Swapping residues in an antibody against an archaeal DUF424 protein

Our target was this archaeal DUF424 domain-containing protein: MIAKIHEIDYRTILAVCDKEHLGKEFEEGEIFFKVSERFYKGKEVTKKELEELLQQADSINLFGNKCVEVALNQKLISEKNIILIKGIKHAQIYRV

The starting antibody Fv, numbered sequentially along each chain, was: VH: EVQLVESGGGLVKPGGSLKLSCAASGFTFSKFNMSWVRQTPEKRLELVAHITDDGSIKYYPDTVKGRFTISRDNAKNTLYLQMSSLKSEDTAMYYCTRHLLFLDAFEYWGQGTTLTVSS VL: DIVMTQSHKFMSTSVGDRVSITCKASQDIDFFLAWYQQRPGQSPKLLIYSADDRYTGVPDRFTGSGSGTDFTFTISSVQAEDLAVYYCQQYYSRTATFGGGTKLEIK

Modelled complex:
């Protein structure tokens, strides 16, 4: 899993994707989404490292079945917070 | 096909109130952050209000804070803007917008509804 | 608020020319910048996001560049349908702000 921290306008944004999705574009029906390297390309992280990062950030953007499952297991989201694009889960979490 | 249809604009006197609506269709409304953006007669674009996908967090520029309230009804696929204490400076075309996923760039825009604040 | 400045309100060009429109932020906004096209009588349309990412369906002649405070939008070979006002927008803040717009006129 790849994670990048952005410090933006008095808040932190955590961008997380599964490694295999980095740099790819997904389009399904009316949904367009790019896993842009500028936003997502950061440090490779373990599940444990991601669990810690998920507690620190003010906003969290997740793309990939693995990283979304970590947030589900920590009860930071529910299934109703998940969008599927080409069968791939993504979710967002806002704390501020 | 994504559609955003604004309604409720009109002529209002200074100090008055008005509620705008935006009917959304062609996408899963509850999964997207939404905003109201206005265009003044001078063609300036201004964010009016920003609401998260679940409606839990709302953002306003200082120019409208305390006077305008953004809300959404995810069961009815409708975005709202309640405006009060209207000023002549609020005269504009009001657009309903859908954000890109995870980004606060504005991917889809409606056709707009016009508010005129005049005595 | 983050002030976005487009120094030219009008630019005149000819079909086939290369034109560049600039946008300056009052503070570092990293790459959190979008460009919009508004043709006469139409709503704005997203062209560029994240400073240099082209939105789906946008022709290759439209490019964006820059980071930090200084950003450029370029049309490599202007077409007649490119007559429009072009706006930059920062989304570094949750309360986004726009540049004043640059109207591209075609001779």

The site spanned the target's strands and neighbouring helices. The heavy chain lay against target E30, F33, I83, H90 and Y94, while the light chain covered target I8, F32, K34, R38 and F39. Every structure and change in binding came from a computer prediction, and nothing was measured. Each variant was built on, and compared with, the best design so far, which I'll call the baseline.

1. The first swap, heavy-chain N33P, replaced a CDR-H1 asparagine that touched and hydrogen-bonded to target Y94. Predicted affinity increased, and this became the baseline. Proline kept the contact without the bond, and heavy-chain D53 lost its bond to target Q92. However, heavy-chain F32 and Y108 reached target I31 and E30, so a stiffer loop may have seated its surroundings better.

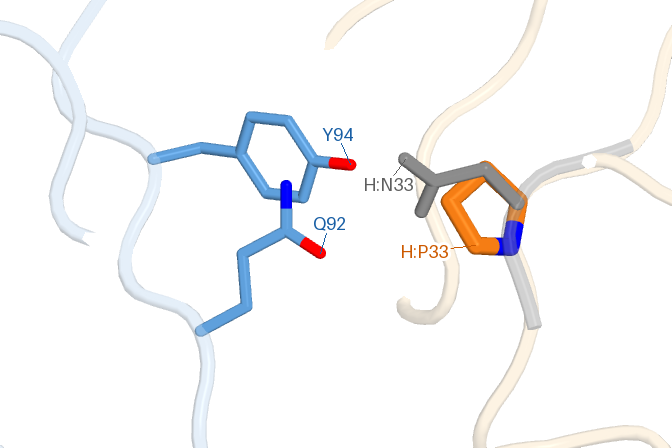
Heavy-chain N33P near target Q92 and Y94, with the old side chain gray, the new one orange and target residues blue. Only one of the repeated predictions is pictured each time, with dashes for its possible hydrogen bonds; the discussion ignores those that don't recur across predictions.

2. Next came light-chain F31D+S50Y. The phenylalanine, in CDR-L1, rested against target H6, R38 and F39, and the CDR-L2 serine made a backbone hydrogen bond with that arginine. Predicted affinity decreased sharply, leaving no reliable pose. Lost aromatic packing or crowding by tyrosine could have been responsible.

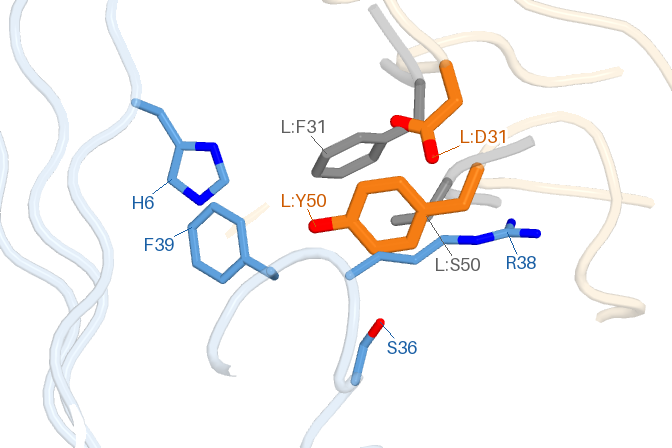
Light-chain F31D+S50Y beside target H6, S36, R38 and F39.

3. Heavy-chain G26V + light-chain F31R changed a glycine that grazed target E30, along with the same phenylalanine. The decrease in predicted affinity was large, and the antibody's placement was uncertain. Arginine might have been repelled by target R38, though valine could also have strained the loop.

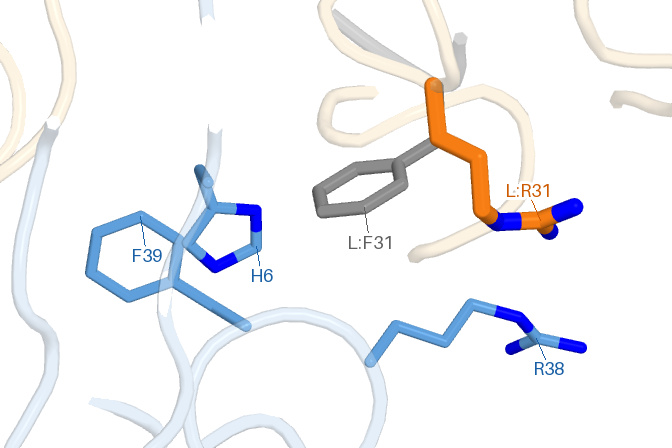
Light-chain F31R with target H6, R38 and F39.

4. Heavy-chain F102Y + light-chain S50R altered the serine beside target R38 and a CDR-H3 ring enclosed by target F33, Y40, N61, L62, H90, A91 and Q92. Predicted affinity decreased greatly, and no dependable complex emerged. Perhaps the pocket had no room for a hydroxyl, or the arginines repelled each other.

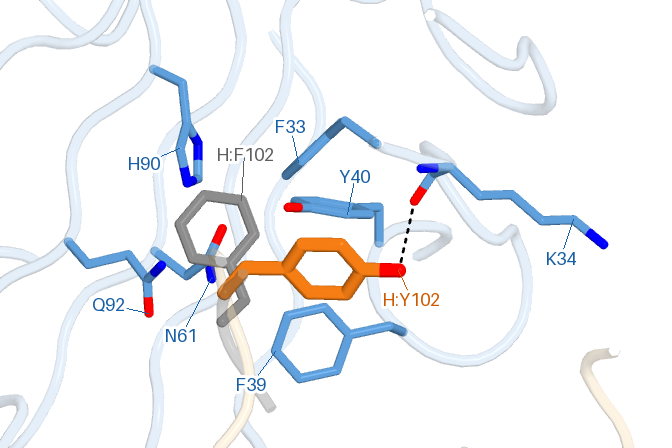
Heavy-chain F102Y among target F33, Y40, N61, H90 and Q92.

5. Heavy-chain P33N + light-chain D53E reversed the proline on target Y94 and lengthened an acid paired with target K34. Predicted affinity held about level, so the baseline stayed. Asparagine regained its hydrogen bond and glutamate kept the salt bridge, while the contacts gained in variant 1 disappeared. Either glutamate offset the reversal, or proline's advantage was not robust.

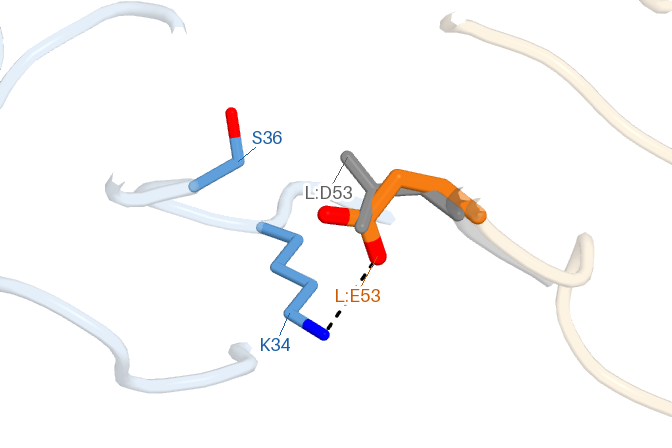
Light-chain D53E next to target K34 and S36.

6. Heavy-chain F32S + light-chain F31R removed one ring from target I31 and I83, and another from target H6, R38 and F39. A steep decrease in predicted affinity followed, without a trustworthy pose. Either polar replacement could have given up useful packing.

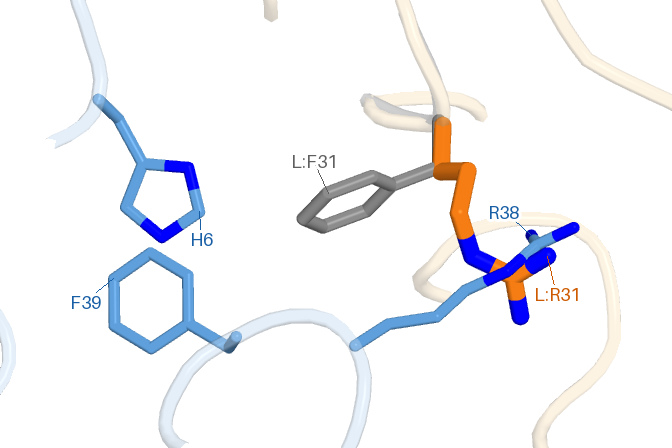
Light-chain F31R, laid onto the earlier design's pose, near target H6, R38 and F39.

7. Heavy-chain I57L reshaped a CDR-H2 side chain lying against target Y94 and V96. Predicted affinity was essentially unchanged, and the swap was not kept. Leucine held only target V96, while light-chain R94 picked up target Y94 and heavy-chain F32 left target I31. This edge apparently tolerated either aliphatic shape.

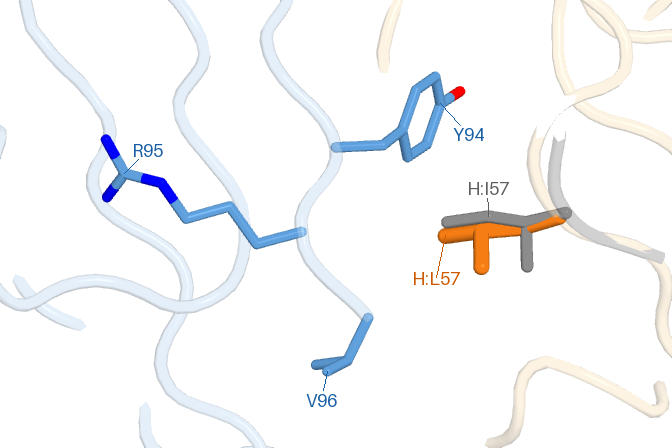
Heavy-chain I57L alongside target Y94, R95 and V96.

8. Light-chain Y55P replaced a CDR-L2 tyrosine that leaned on target F32. This swap alone decreased predicted affinity substantially and left the pose unresolved. Proline probably sacrificed the aromatic contact, distorted the loop, or both.

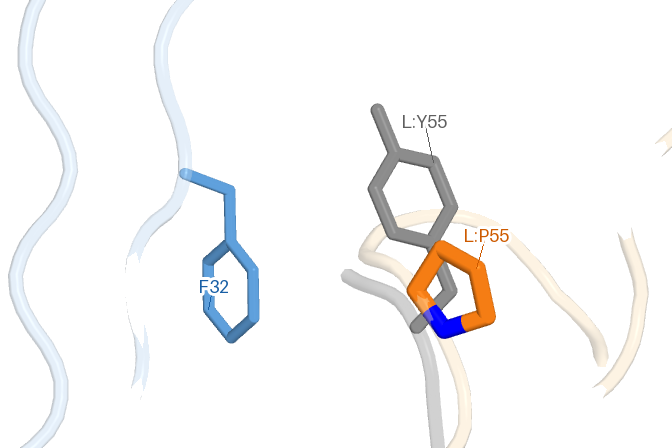
Light-chain Y55P beside target F32.

9. In heavy-chain Y108K + light-chain S93D, the original tyrosine bonded to the backbone of target E30, and the serine brushed target D9 and R11. Predicted affinity decreased markedly, with no pose firm enough to interpret. Plausible causes were the missing tyrosine or a new acid beside target D9.

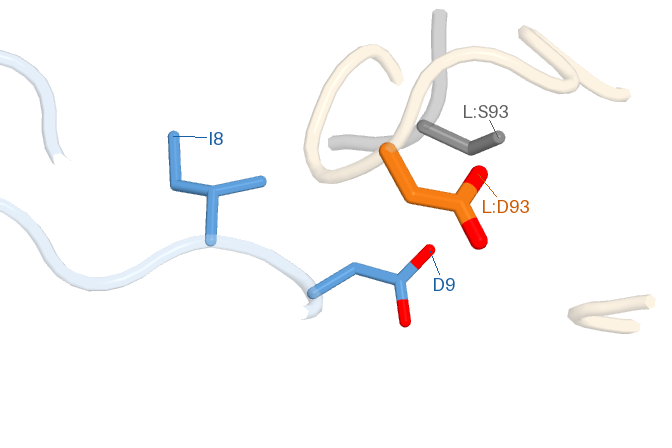
Light-chain S93D near target I8 and D9.

10. Light-chain Y92R+S93D combined that serine swap with replacing a CDR-L3 tyrosine, which covered target I8 and D9 and bonded to the latter's backbone. There was a large decrease in predicted affinity, and the complex was poorly defined. Arginine may have covered the isoleucine badly, but the aspartate shared with variant 9 was also a suspect.

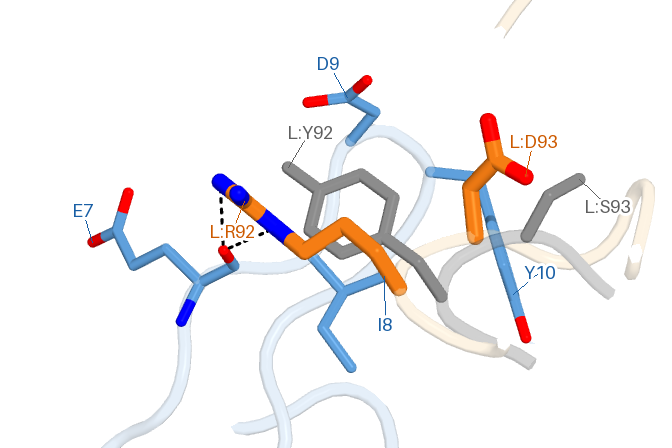
Light-chain Y92R+S93D with target E7, I8, D9 and Y10.

11. Light-chain F31Y+R94G added a hydroxyl to the ring on target H6, R38 and F39. It also removed an arginine that touched target R11, despite their like charges, and bonded to the backbone of target V96. Predicted affinity decreased sharply, with no settled pose. The arginine's contacts may have outweighed any repulsion, though glycine's flexibility or the hydroxyl could have mattered too.

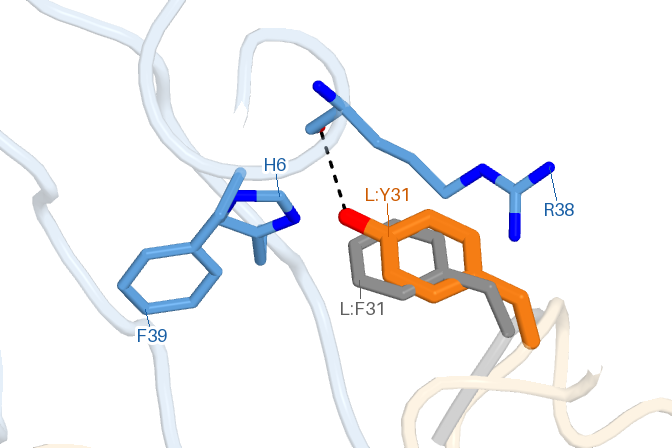
Light-chain F31Y beside target H6, R38 and F39.

12. Heavy-chain F102H + light-chain F31N replaced the ring between target F33 and H90 and the ring on target H6, R38 and F39. Predicted affinity decreased greatly, and the antibody could not be placed reliably. Greater polarity may have suited one or both aromatic patches poorly.

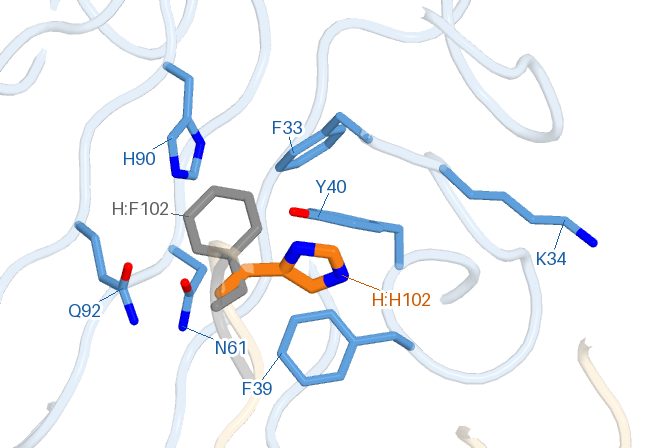
Heavy-chain F102H among target F33, Y40, N61, H90 and Q92.

13. Light-chain T56I+Y92L changed a threonine that bonded to target E27 and touched target F32, plus the tyrosine on target I8 and D9. Predicted affinity decreased. Isoleucine lay against target E27 and F32, and leucine against target I8, but neither hydrogen bond survived. Light-chain Y49 and Y55 also left target F32, so both polar and aromatic losses probably contributed.

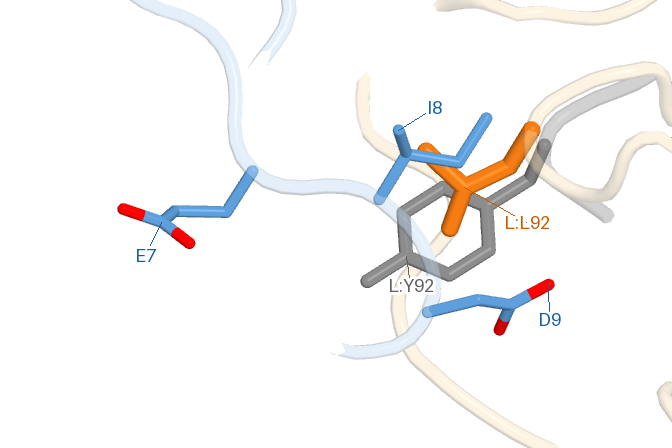
Light-chain Y92L next to target E7, I8 and D9.

14. Heavy-chain F32Y added a hydroxyl to the CDR-H1 ring on target I31 and I83. Predicted affinity hardly moved, and the baseline stood. Tyrosine retained only target I83, suggesting that the other contact was dispensable.

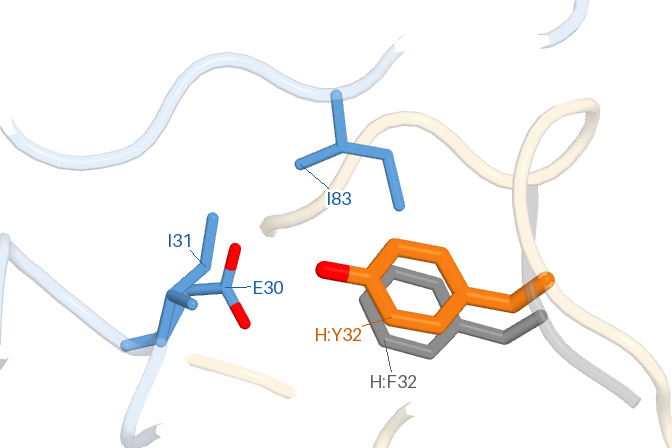
Heavy-chain F32Y near target E30, I31 and I83.

15. Heavy-chain G26N gave a side chain to the glycine that skimmed target E30. With predicted affinity about the same, glycine stayed. Asparagine remained just as peripheral, which probably explained the indifference.

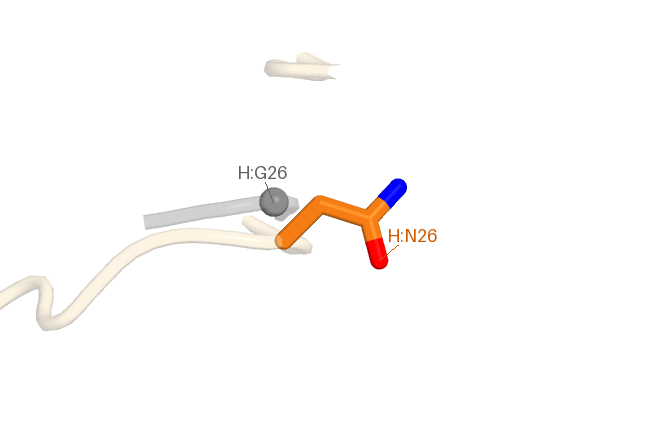
Heavy-chain G26N, with no target residue close enough to draw.

16. Heavy-chain F102P put a small, rigid residue where phenylalanine met the pocket around target F33, Y40, N61 and H90. Predicted affinity increased greatly, giving a new baseline. Proline nestled against target F33, F39 and N61 and made a backbone hydrogen bond with target Q92. Heavy-chain L103 reached target F39 and heavy-chain K31 bonded to the backbone of target K80, although heavy-chain P33 drew away from target Y94. A better loop shape likely outweighed the lost bulk.

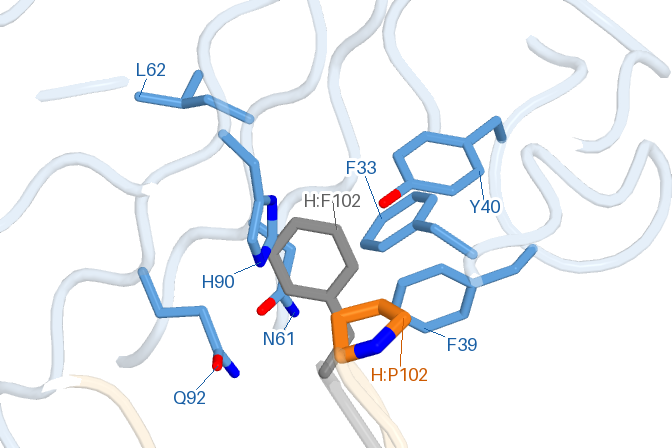
Heavy-chain F102P among target F33, F39, Y40, N61 and Q92.

17. Heavy-chain D54L + light-chain Y91F changed CDR-H2 and CDR-L3 residues that had no consistent target contact. Predicted affinity increased, and both swaps entered the baseline. Leucine only grazed target K80 and N81, and phenylalanine found no lasting partner. Elsewhere, heavy-chain K31 and light-chain Y92 gained bonds to the backbones of target E79 and D9, respectively, and heavy-chain P102 met target Y40. The benefit seemed indirect, and neither swap could be credited alone.

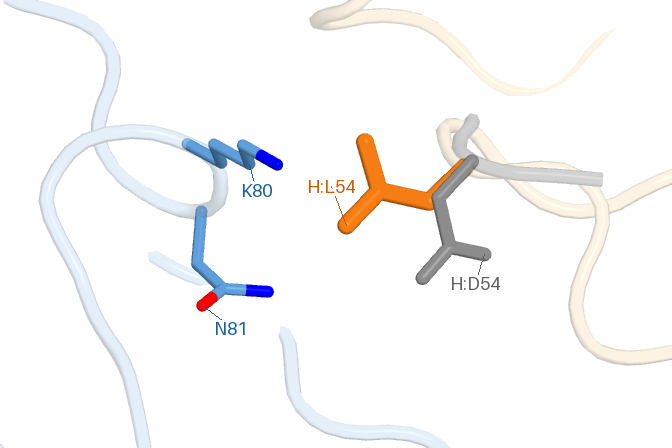
Heavy-chain D54L beside target K80 and N81.

18. Heavy-chain P33S + light-chain D52Y replaced a proline now only brushing target Q92 and Y94, and an aspartate salt-bridged to target R38. Predicted affinity stayed roughly level, so neither was kept. Serine bonded to target Y94, and tyrosine lay against target R38 while light-chain D53 took over the salt bridge, possibly compensating.

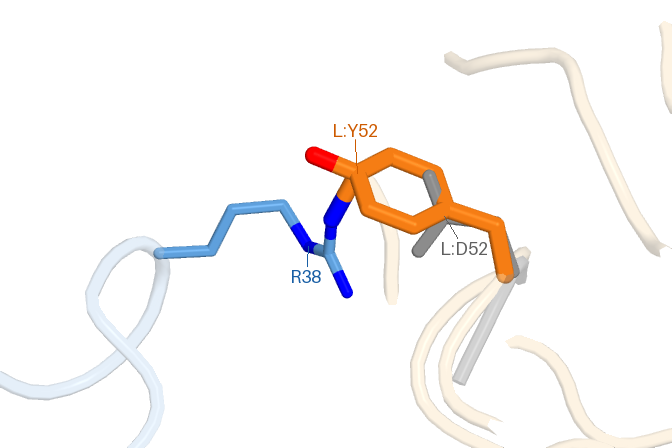
Light-chain D52Y next to target R38.

The best design was variant 17, carrying heavy-chain N33P+D54L+F102P and light-chain Y91F. Its predicted affinity was far above that of the start, and its interface was modelled with confidence.

Its sequence was: VH: EVQLVESGGGLVKPGGSLKLSCAASGFTFSKFPMSWVRQTPEKRLELVAHITDLGSIKYYPDTVKGRFTISRDNAKNTLYLQMSSLKSEDTAMYYCTRHLLPLDAFEYWGQGTTLTVSS VL: DIVMTQSHKFMSTSVGDRVSITCKASQDIDFFLAWYQQRPGQSPKLLIYSADDRYTGVPDRFTGSGSGTDFTFTISSVQAEDLAVYYCQQFYSRTATFGGGTKLEIK

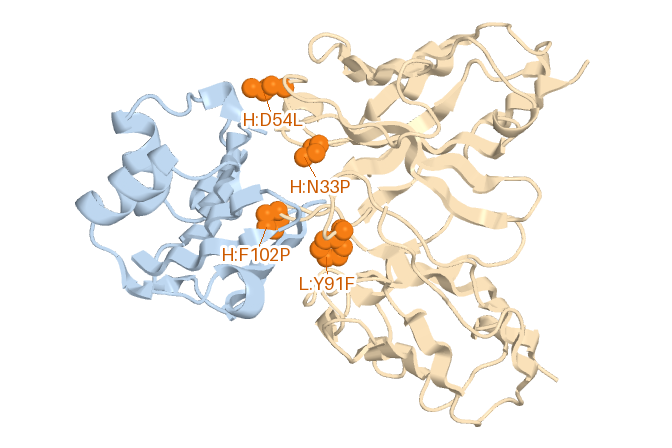
The whole final complex, with the target pale blue, the antibody pale orange and side chains that differ from the start as orange spheres.

So what did this target want? Most clearly, the predictions favored a compact, rigid proline at heavy-chain 102, flanked by leucines, against the patch around target F33 and F39. They also favored the less polar pairing of heavy-chain L54 and light-chain F91 and, less consistently, proline at heavy-chain 33. In the preferred model, heavy-chain K31 bonded to the target's backbone, heavy-chain R98 paired with target E30, and acids at light-chain 52 and 53 faced target R38 and K34.

The predictions also favored keeping light-chain aromatics: F31 on target H6, R38 and F39, Y55 on target F32, and Y92 on target I8 and D9. The clearest thing to avoid was proline at light-chain 55. On the weaker evidence of paired swaps, they disfavored more polar residues at light-chain 31 or heavy-chain 102, bulk at light-chain 50, an acid at light-chain 93, and giving up the hydrogen bonds of heavy-chain Y108 or light-chain T56 and R94.